Nanobody variants against a Flavobacterium plug domain protein

The target was a TonB-dependent receptor plug domain-containing protein from Flavobacterium, and the binder was a nanobody of 126 residues.

Target sequence: MRTIIIAIISLLSFSMHSQNRYELQDQGKDKFYLSDFITQMADRKIIKTEPIIVIDGKPYRFQDLEKEKLPLYKNQIEKITLLDREKGIAIYGNFAEGGVVIVTTNKKENSGSHE

Starting design: QVQLQESGGGLVQAGGSLRLSCAASGRIDRYNFVGWYRQAPGKEREFVATISRTGNTMYADSVKGRFTISRDNAKNTVYLQMNSLKPEDTAVYYCAAIKLTPGDNDLGLYKMPIYWGQGTQVTVSS

Computed backbone of the complex, before any changes:
Amino acid sequence: MRTIIIAIISLLSFSMHSQNRYELQDQGKDKFYLSDFITQMADRKIIKTEPIIVIDGKPYRFQDLEKEKLPLYKNQIEKITLLDREKGIAIYGNFAEGGVVIVTTNKKENSGSHE
Amino acid sequence: QVQLQESGGGLVQAGGSLRLSCAASGRIDRYNFVGWYRQAPGKEREFVATISRTGNTMYADSVKGRFTISRDNAKNTVYLQMNSLKPEDTAVYYCAAIKLTPGDNDLGLYKMPIYWGQGTQVTVSS
């Protein structure tokens, strides 16, 4: 009984570290927007929990996000698209074993809204 | 439907260099990704390098630091500069153009047609 509890706590700690890698630059609950989406799609077996994130064509592997948050705010996200494992591997090889999450940003808003 | 034609393959000694070209019959900047893939005899086709519409690249670990993918949208051509070639780089090299198109999906899934070139042989002698 006590050994099982210790193992459960260790699994929860690991899961929390994985969610941090997909946090956005936002404050508060908005920083979890993408990580919550990834968790939901992994629960539905569409992707796994460690997909490649592609922002306007720039890929970020799970390993790339170990030290830095995604350079992304929730209000920049125009569209999110999924590629399953097979399609992801066709683009990026084995780096895409967890699938691919493609983010299209609103570049008009970022470049045009200041003018 | 773009048609792709690779060129620049050949025989080269280990440590040498080659530059592959992939000429497209149409505008290459309409494709989300363009990449290089290779197939050695008796093996499955494997990922080598990709470049996105915005110029972002990714490389297989086995070629990173030695190979460089680039493109020239005005010429509708994609390049693979291969330096420090090794015998294990021997393969038929294919370029591919990859387009993401909307599917009928309620989950944000996309269709992904891939247009392959005919391939060019690269042989690296010891």

All structures and changes in binding described here were computed, and none was checked by measurement. Residues are numbered sequentially along each chain, without an antibody numbering scheme.

The starting design gathered several side chains around the target's helical Ile91: Phe33 of CDR1, framework Phe47, Thr50 of CDR2, and Ile98 and Met112 of CDR3. Binder Tyr37 hydrogen-bonded to the backbone there, while Phe47 and Met58 covered target Tyr92 and Phe95. CDR2 lay along target Asp56 to Pro59, and CDR3 met the target strand from Thr81 to Leu83. This design served as the first lead.

Candidate 1 carried M112L, and with it in place the binder was predicted to match the current lead. Leucine rested against target Lys87 and Ile91 just as methionine had, one hydrophobic side chain standing in for another. The mutation was not kept.

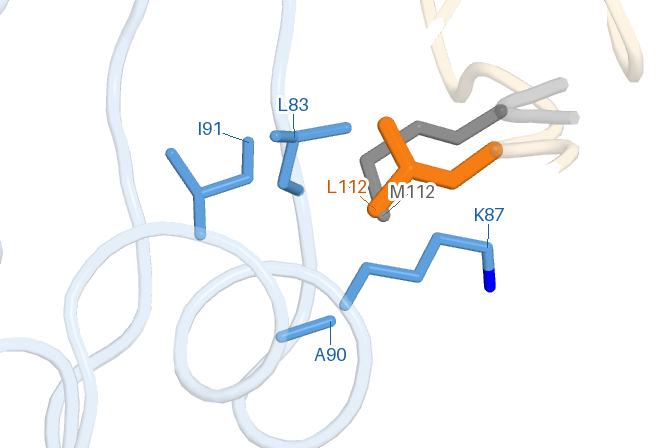
M112L beside target Lys87 and Ile91, with the old side chain gray, the new one orange and target residues blue. Only one of the repeated predictions is pictured each time, with dashes for its possible hydrogen bonds; the text goes by what most predictions agree on, which may be fewer bonds.

Candidate 2 combined F33Y, N56Q and M112Y, and its predicted engagement with the target faded sharply. In the lead, Phe33 touched target Ile91 and Tyr92, Asn56 lay on Gly57 and Lys58, and Met112 met Lys87 and Ile91. All three replacements were larger, so crowding was plausible, but the variant could not be placed reliably and no single cause emerged.

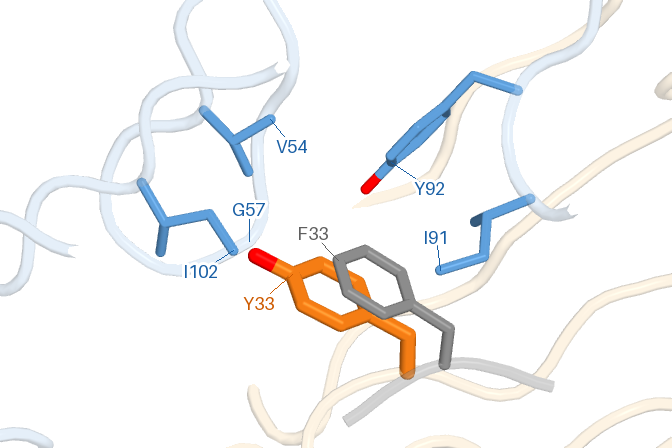
F33Y with target Val54, Ile91 and Tyr92.

Candidate 3, with F33M, N56E and L109Y, was computed to bind the target far worse. It removed an aromatic ring from beside target Ile91 and Tyr92, added a charge near Gly57 and Lys58, and put a bulky ring where leucine had met target Leu82. No dependable binding geometry was found to show which change mattered.

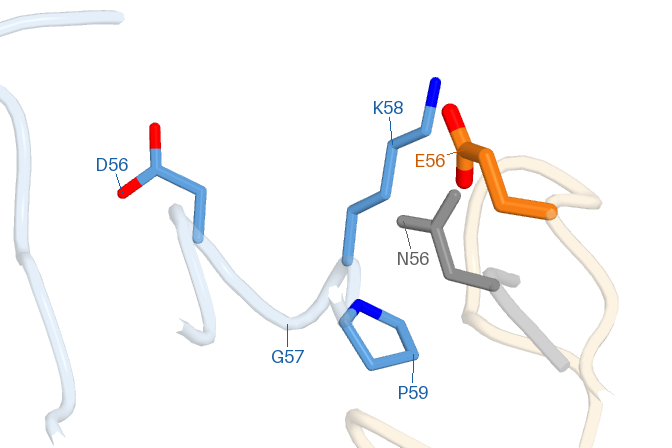
N56E beside the target stretch from Asp56 to Pro59.

Candidate 4 set T57F against the current lead, and the two were predicted to bind about the same. This CDR2 position only grazed target Pro59 with either residue, so the added ring apparently found little to cover. The starting design stayed in front.

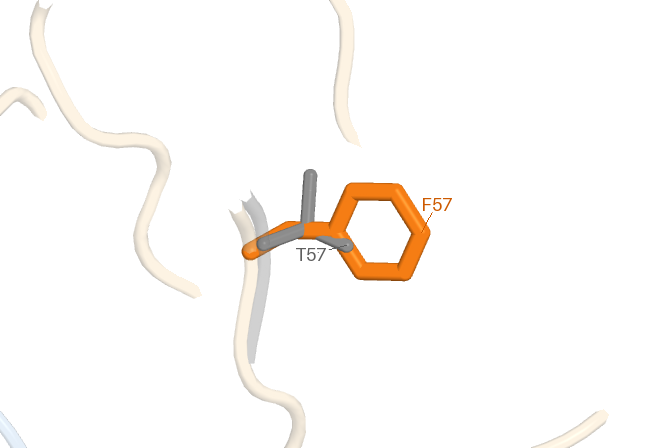
T57F, with no target residue near enough to draw.

Candidate 5 introduced F33L, I98N and G108A, and the modelled binder fell far short of the current lead. Phe33 and Ile98 had both pressed on target Ile91, and Gly108 had shared a backbone hydrogen bond with target Leu82. Poorer hydrophobic cover or a strained CDR3 backbone could have been responsible, but without a trustworthy pose both remained guesses.

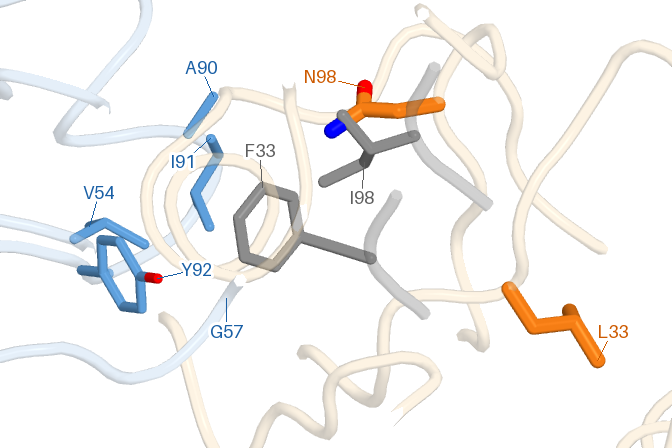
F33L and I98N laid onto the earlier design's pose, near target Ala90, Ile91 and Tyr92.

Candidate 6 carried N56P alone, and its predicted engagement intensified greatly. Proline lay against target Gly57 and Lys58, as asparagine had, so the contacts did not explain the gain. A compact residue with no polar side chain to bury may have suited this close approach of CDR2. The variant became the current lead.

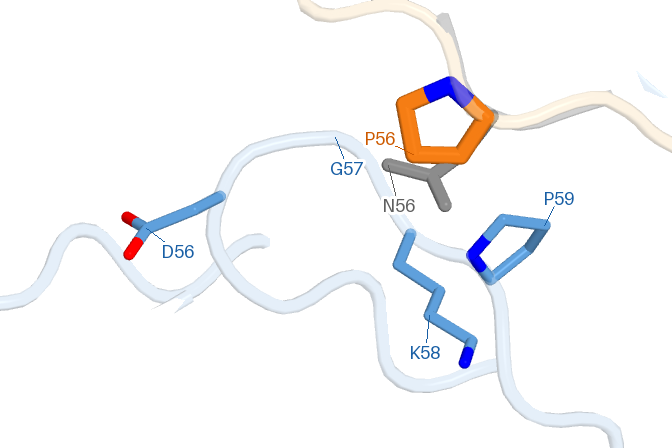
N56P alongside target Gly57 and Lys58.

Candidate 7 added N32D and Y110L and was predicted to bind the target better. Tyr110 had hydrogen-bonded to target Lys79 and leaned on Thr81. Leucine gave up that bond but contacted Thr81 and Leu83, and its backbone hydrogen-bonded to that of Leu82. The pose shifted, bringing binder Tyr37 and Phe47 onto target Ala90 and taking Phe47 off Phe95. The smaller side chain may have let CDR3 settle against the strand. Position 32 made no lasting contact either way, though its contribution was not separated. Both mutations were carried forward.

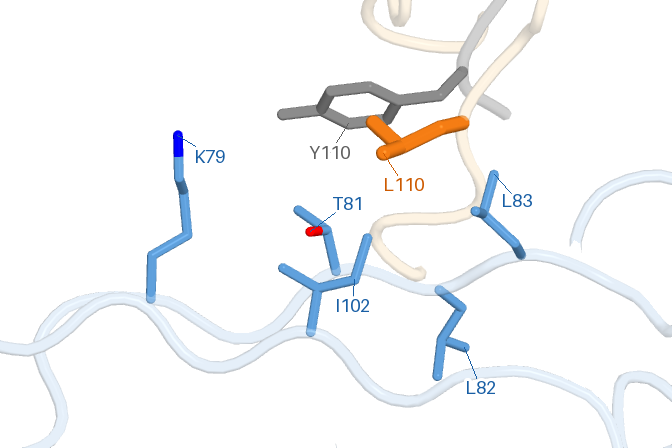
Y110L with target Lys79, Thr81, Leu82 and Leu83.

Candidate 8 paired F33Y with the reversal L110Y, and versus the current lead it was computed to bind much more weakly. Tyr33 still touched target Ile91 and Tyr92 and added a hydrogen bond to Tyr92. Tyr110 retained target Thr81 but lost Leu83 and the backbone bond to Leu82. The new hydrogen bond did not rescue the pair, and either mutation could have carried a cost.

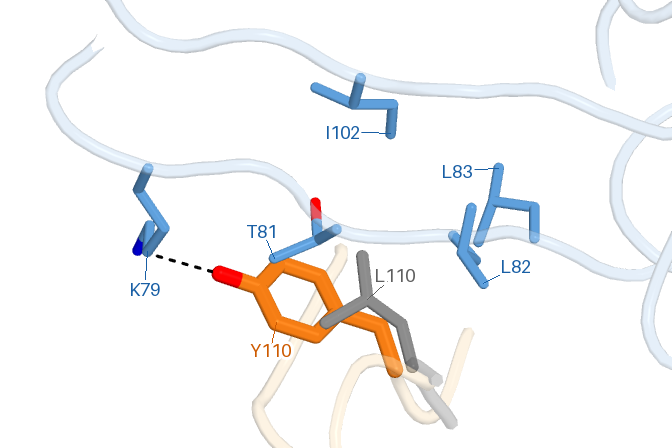
L110Y next to the target strand from Thr81 to Leu83.

With V34L in place, candidate 9 was predicted to perform on a level with the current lead. Neither valine nor leucine at this CDR1 position held a steady contact with the target, consistent with a conservative change outside the interface. Val34 was retained.

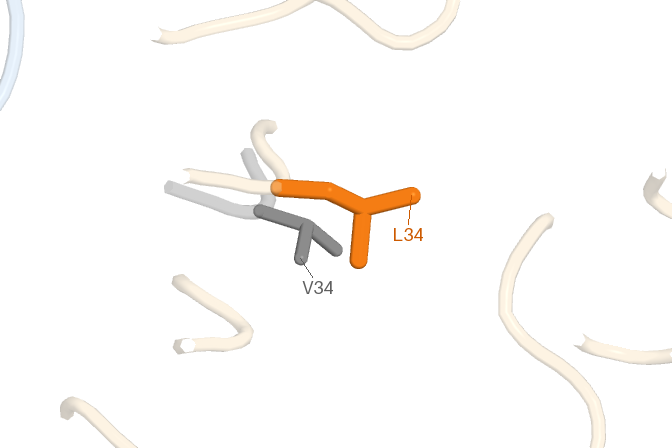
V34L, with no target residue within drawing distance.

Candidate 10 tried M112L on the current lead, and its modelled engagement faded. Leucine again touched target Lys87 and Ile91, and binder Asp61 even gained contact with target Phe95, so the contacts gave no clear reason. The same mutation had been neutral in the starting design, which suggested that its effect depended on the surrounding sequence.

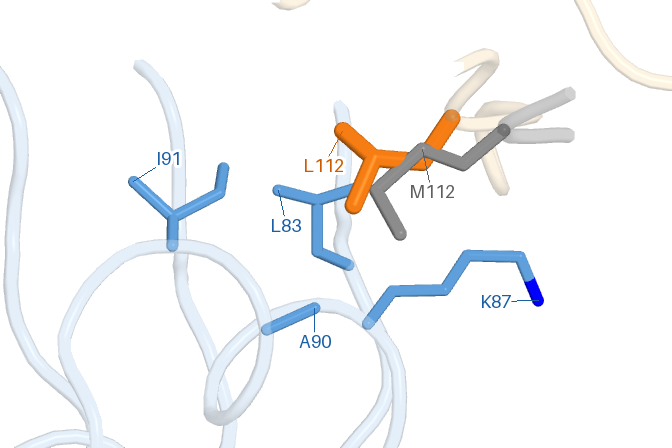
M112L among target Leu83, Lys87, Ala90 and Ile91.

Candidate 11, carrying L100Y and L110I, was predicted to bind the target far worse. Position 100 exchanged target Leu83 for Ile102, while Ile110 kept only Thr81, losing Leu83 and the backbone bond to Leu82. The pose also moved. Leu83 had thus lost both leucines as partners, a plausible cost, though the bulky tyrosine and the beta-branched isoleucine could not be judged separately.

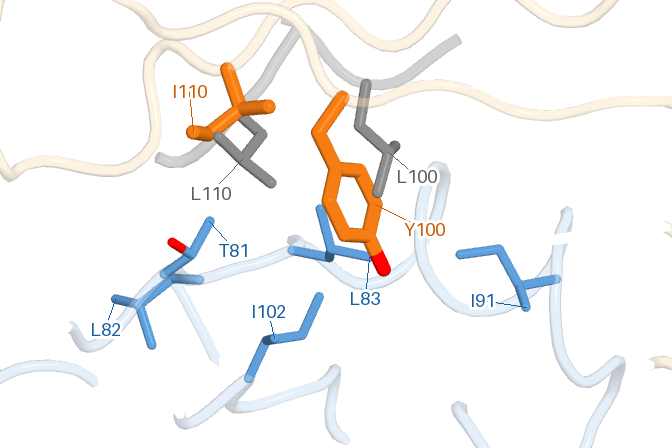
L110I and L100Y with target Thr81, Leu83 and Ile102.

Candidate 12 put M112T up against the current lead, and its computed binding was much weaker. Threonine still reached target Lys87 but no longer Ile91, and binder Leu109 came away from target Leu83. The side chain was probably too short and polar to cover the hydrophobic face of the helix.

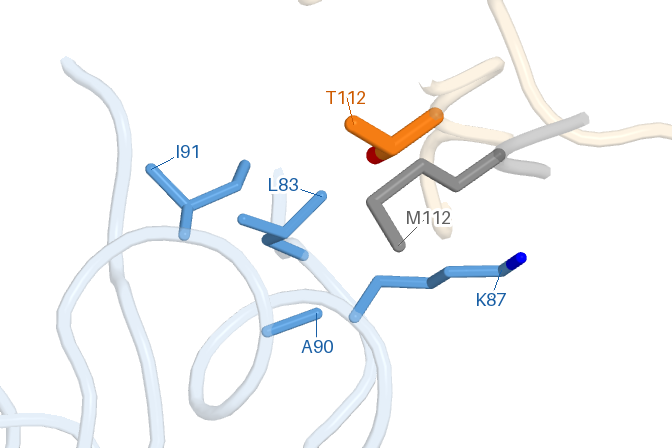
M112T near target Lys87 and Ile91.

With P56G and L109Q in place, candidate 13 was expected to match the current lead. Proline by now only brushed target Gly57, and glycine lightly skimmed Gly57 to Pro59. Gln109 surrendered leucine's contacts with target Ile46, Leu82 and Leu83. In the shifted pose, however, binder Ser52 hydrogen-bonded to the target Gly57 backbone and Phe47 regained target Phe95. Gains and losses may have cancelled, and the lead was unchanged.

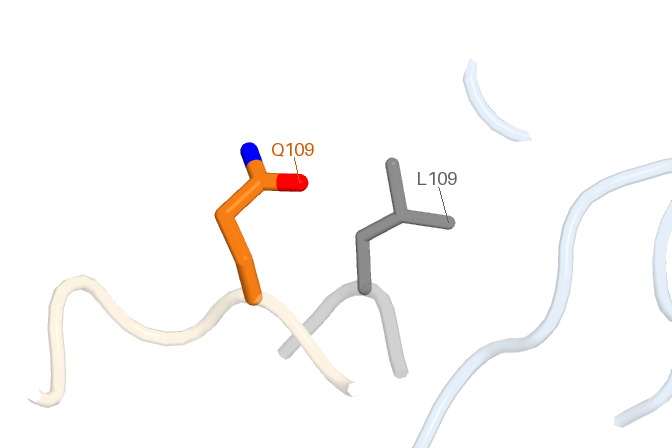
L109Q with the old binder laid onto the new pose and no target residue close enough to draw.

Candidate 14 carried L107Q and L109I, and its predicted hold on the target weakened. Leu107 had rested on target Ile46, whereas glutamine merely grazed Arg44. Ile109 kept target Ile46 but lost Leu82 and Leu83. Together the mutations seemed to thin CDR3's hydrophobic cover of this patch, and neither was kept.

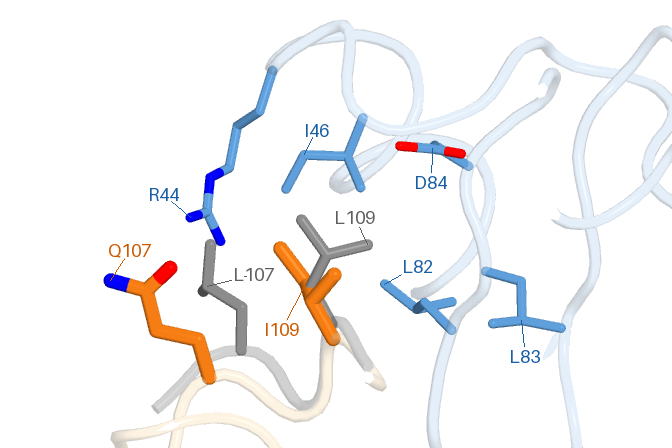
L109I and L107Q with target Arg44, Ile46, Leu82 and Leu83.

Candidate 15 combined V34L, L109Q and M112L and was modelled to bind the target worse. Leu34 stayed out of the interface. Gln109 held target Ile46 and Leu82 but not Leu83, which Leu112 picked up alongside Lys87 and Ile91. A salt bridge also formed between binder Asp61 and target Arg61. Placing a polar amide on hydrophobic residues may have been costly, but M112L alone had already set this lead back.

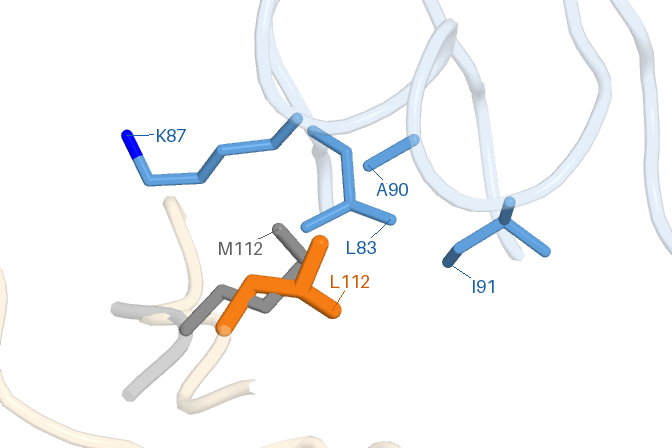
M112L facing target Leu83, Lys87 and Ile91.

Candidate 16 brought together P56G, M112L and P113N, and compared with the current lead it was predicted to bind tighter. Gly56 lightly touched target Gly57 to Pro59, Leu112 kept methionine's partners, and position 113 had no steady contact before or after. Binder Tyr37 moved its packing from target Ala90 to Ile91 and hydrogen-bonded to that residue's backbone as Thr50 ceased to, while Phe47 traded target Ala90 for Phe95. Replacing two prolines may have let the loops settle differently, but no mutation could be credited alone. All three were kept.

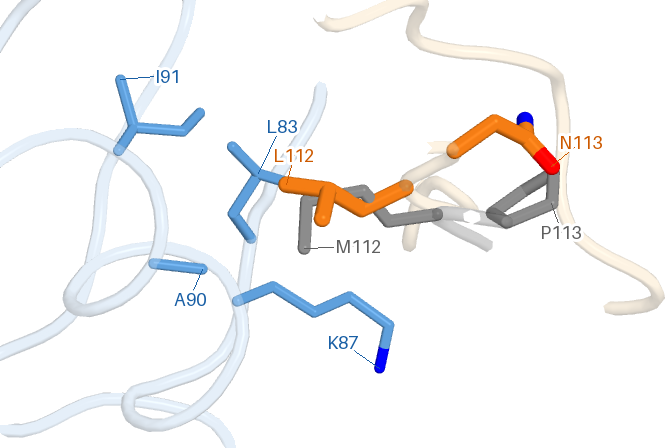
M112L and P113N with target Lys87, Ala90 and Ile91.

Candidate 16 was the best design overall, differing from the start by N32D, N56G, Y110L, M112L and P113N. It was predicted to bind far better than the starting design, and its interface was modelled with confidence.

Final design: QVQLQESGGGLVQAGGSLRLSCAASGRIDRYDFVGWYRQAPGKEREFVATISRTGGTMYADSVKGRFTISRDNAKNTVYLQMNSLKPEDTAVYYCAAIKLTPGDNDLGLLKLNIYWGQGTQVTVSS

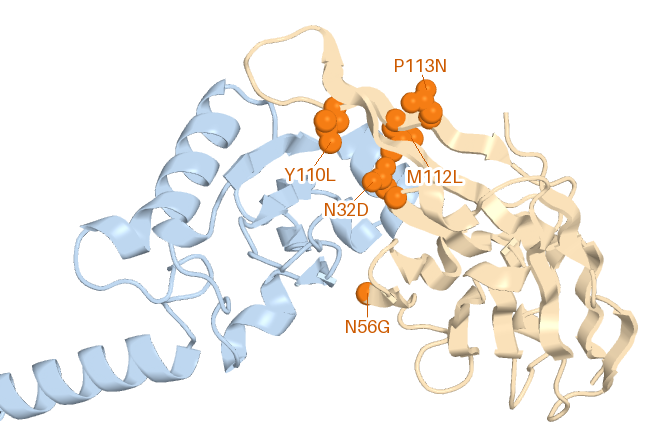
The whole final complex, with the target pale blue, the binder pale orange and side chains that differ from the start as orange spheres.

Taken together, the predictions favored hydrophobic cover of two target surfaces, supported by hydrogen bonds to the target backbone. At the helical patch of Ile91, Tyr92 and Phe95, the binder used aromatic Phe33, Tyr37 and Phe47, along with Thr50, Met58 and Ile98. Binder position 112 called for a nonpolar side chain long enough to reach target Ile91, either methionine or, depending on context, leucine. Along the target's Thr81 to Leu83 strand and nearby Ile46, the favored arrangement was leucine at binder positions 100, 107, 109 and 110, with Gly108 and Leu110 bonding to the backbone of target Leu82. Beside the target's Asp56 and Gly57 loop, binder Ser52 and Thr54 supplied hydrogen bonds, and the better designs had compact proline or glycine at position 56.

The clearest thing to avoid was a short polar residue at binder position 112. The predictions also disfavored variants that replaced Phe33, put tyrosine or isoleucine at 110, or generally brought bulky or polar residues into the CDR3 leucine patch, although that evidence came from combined mutations.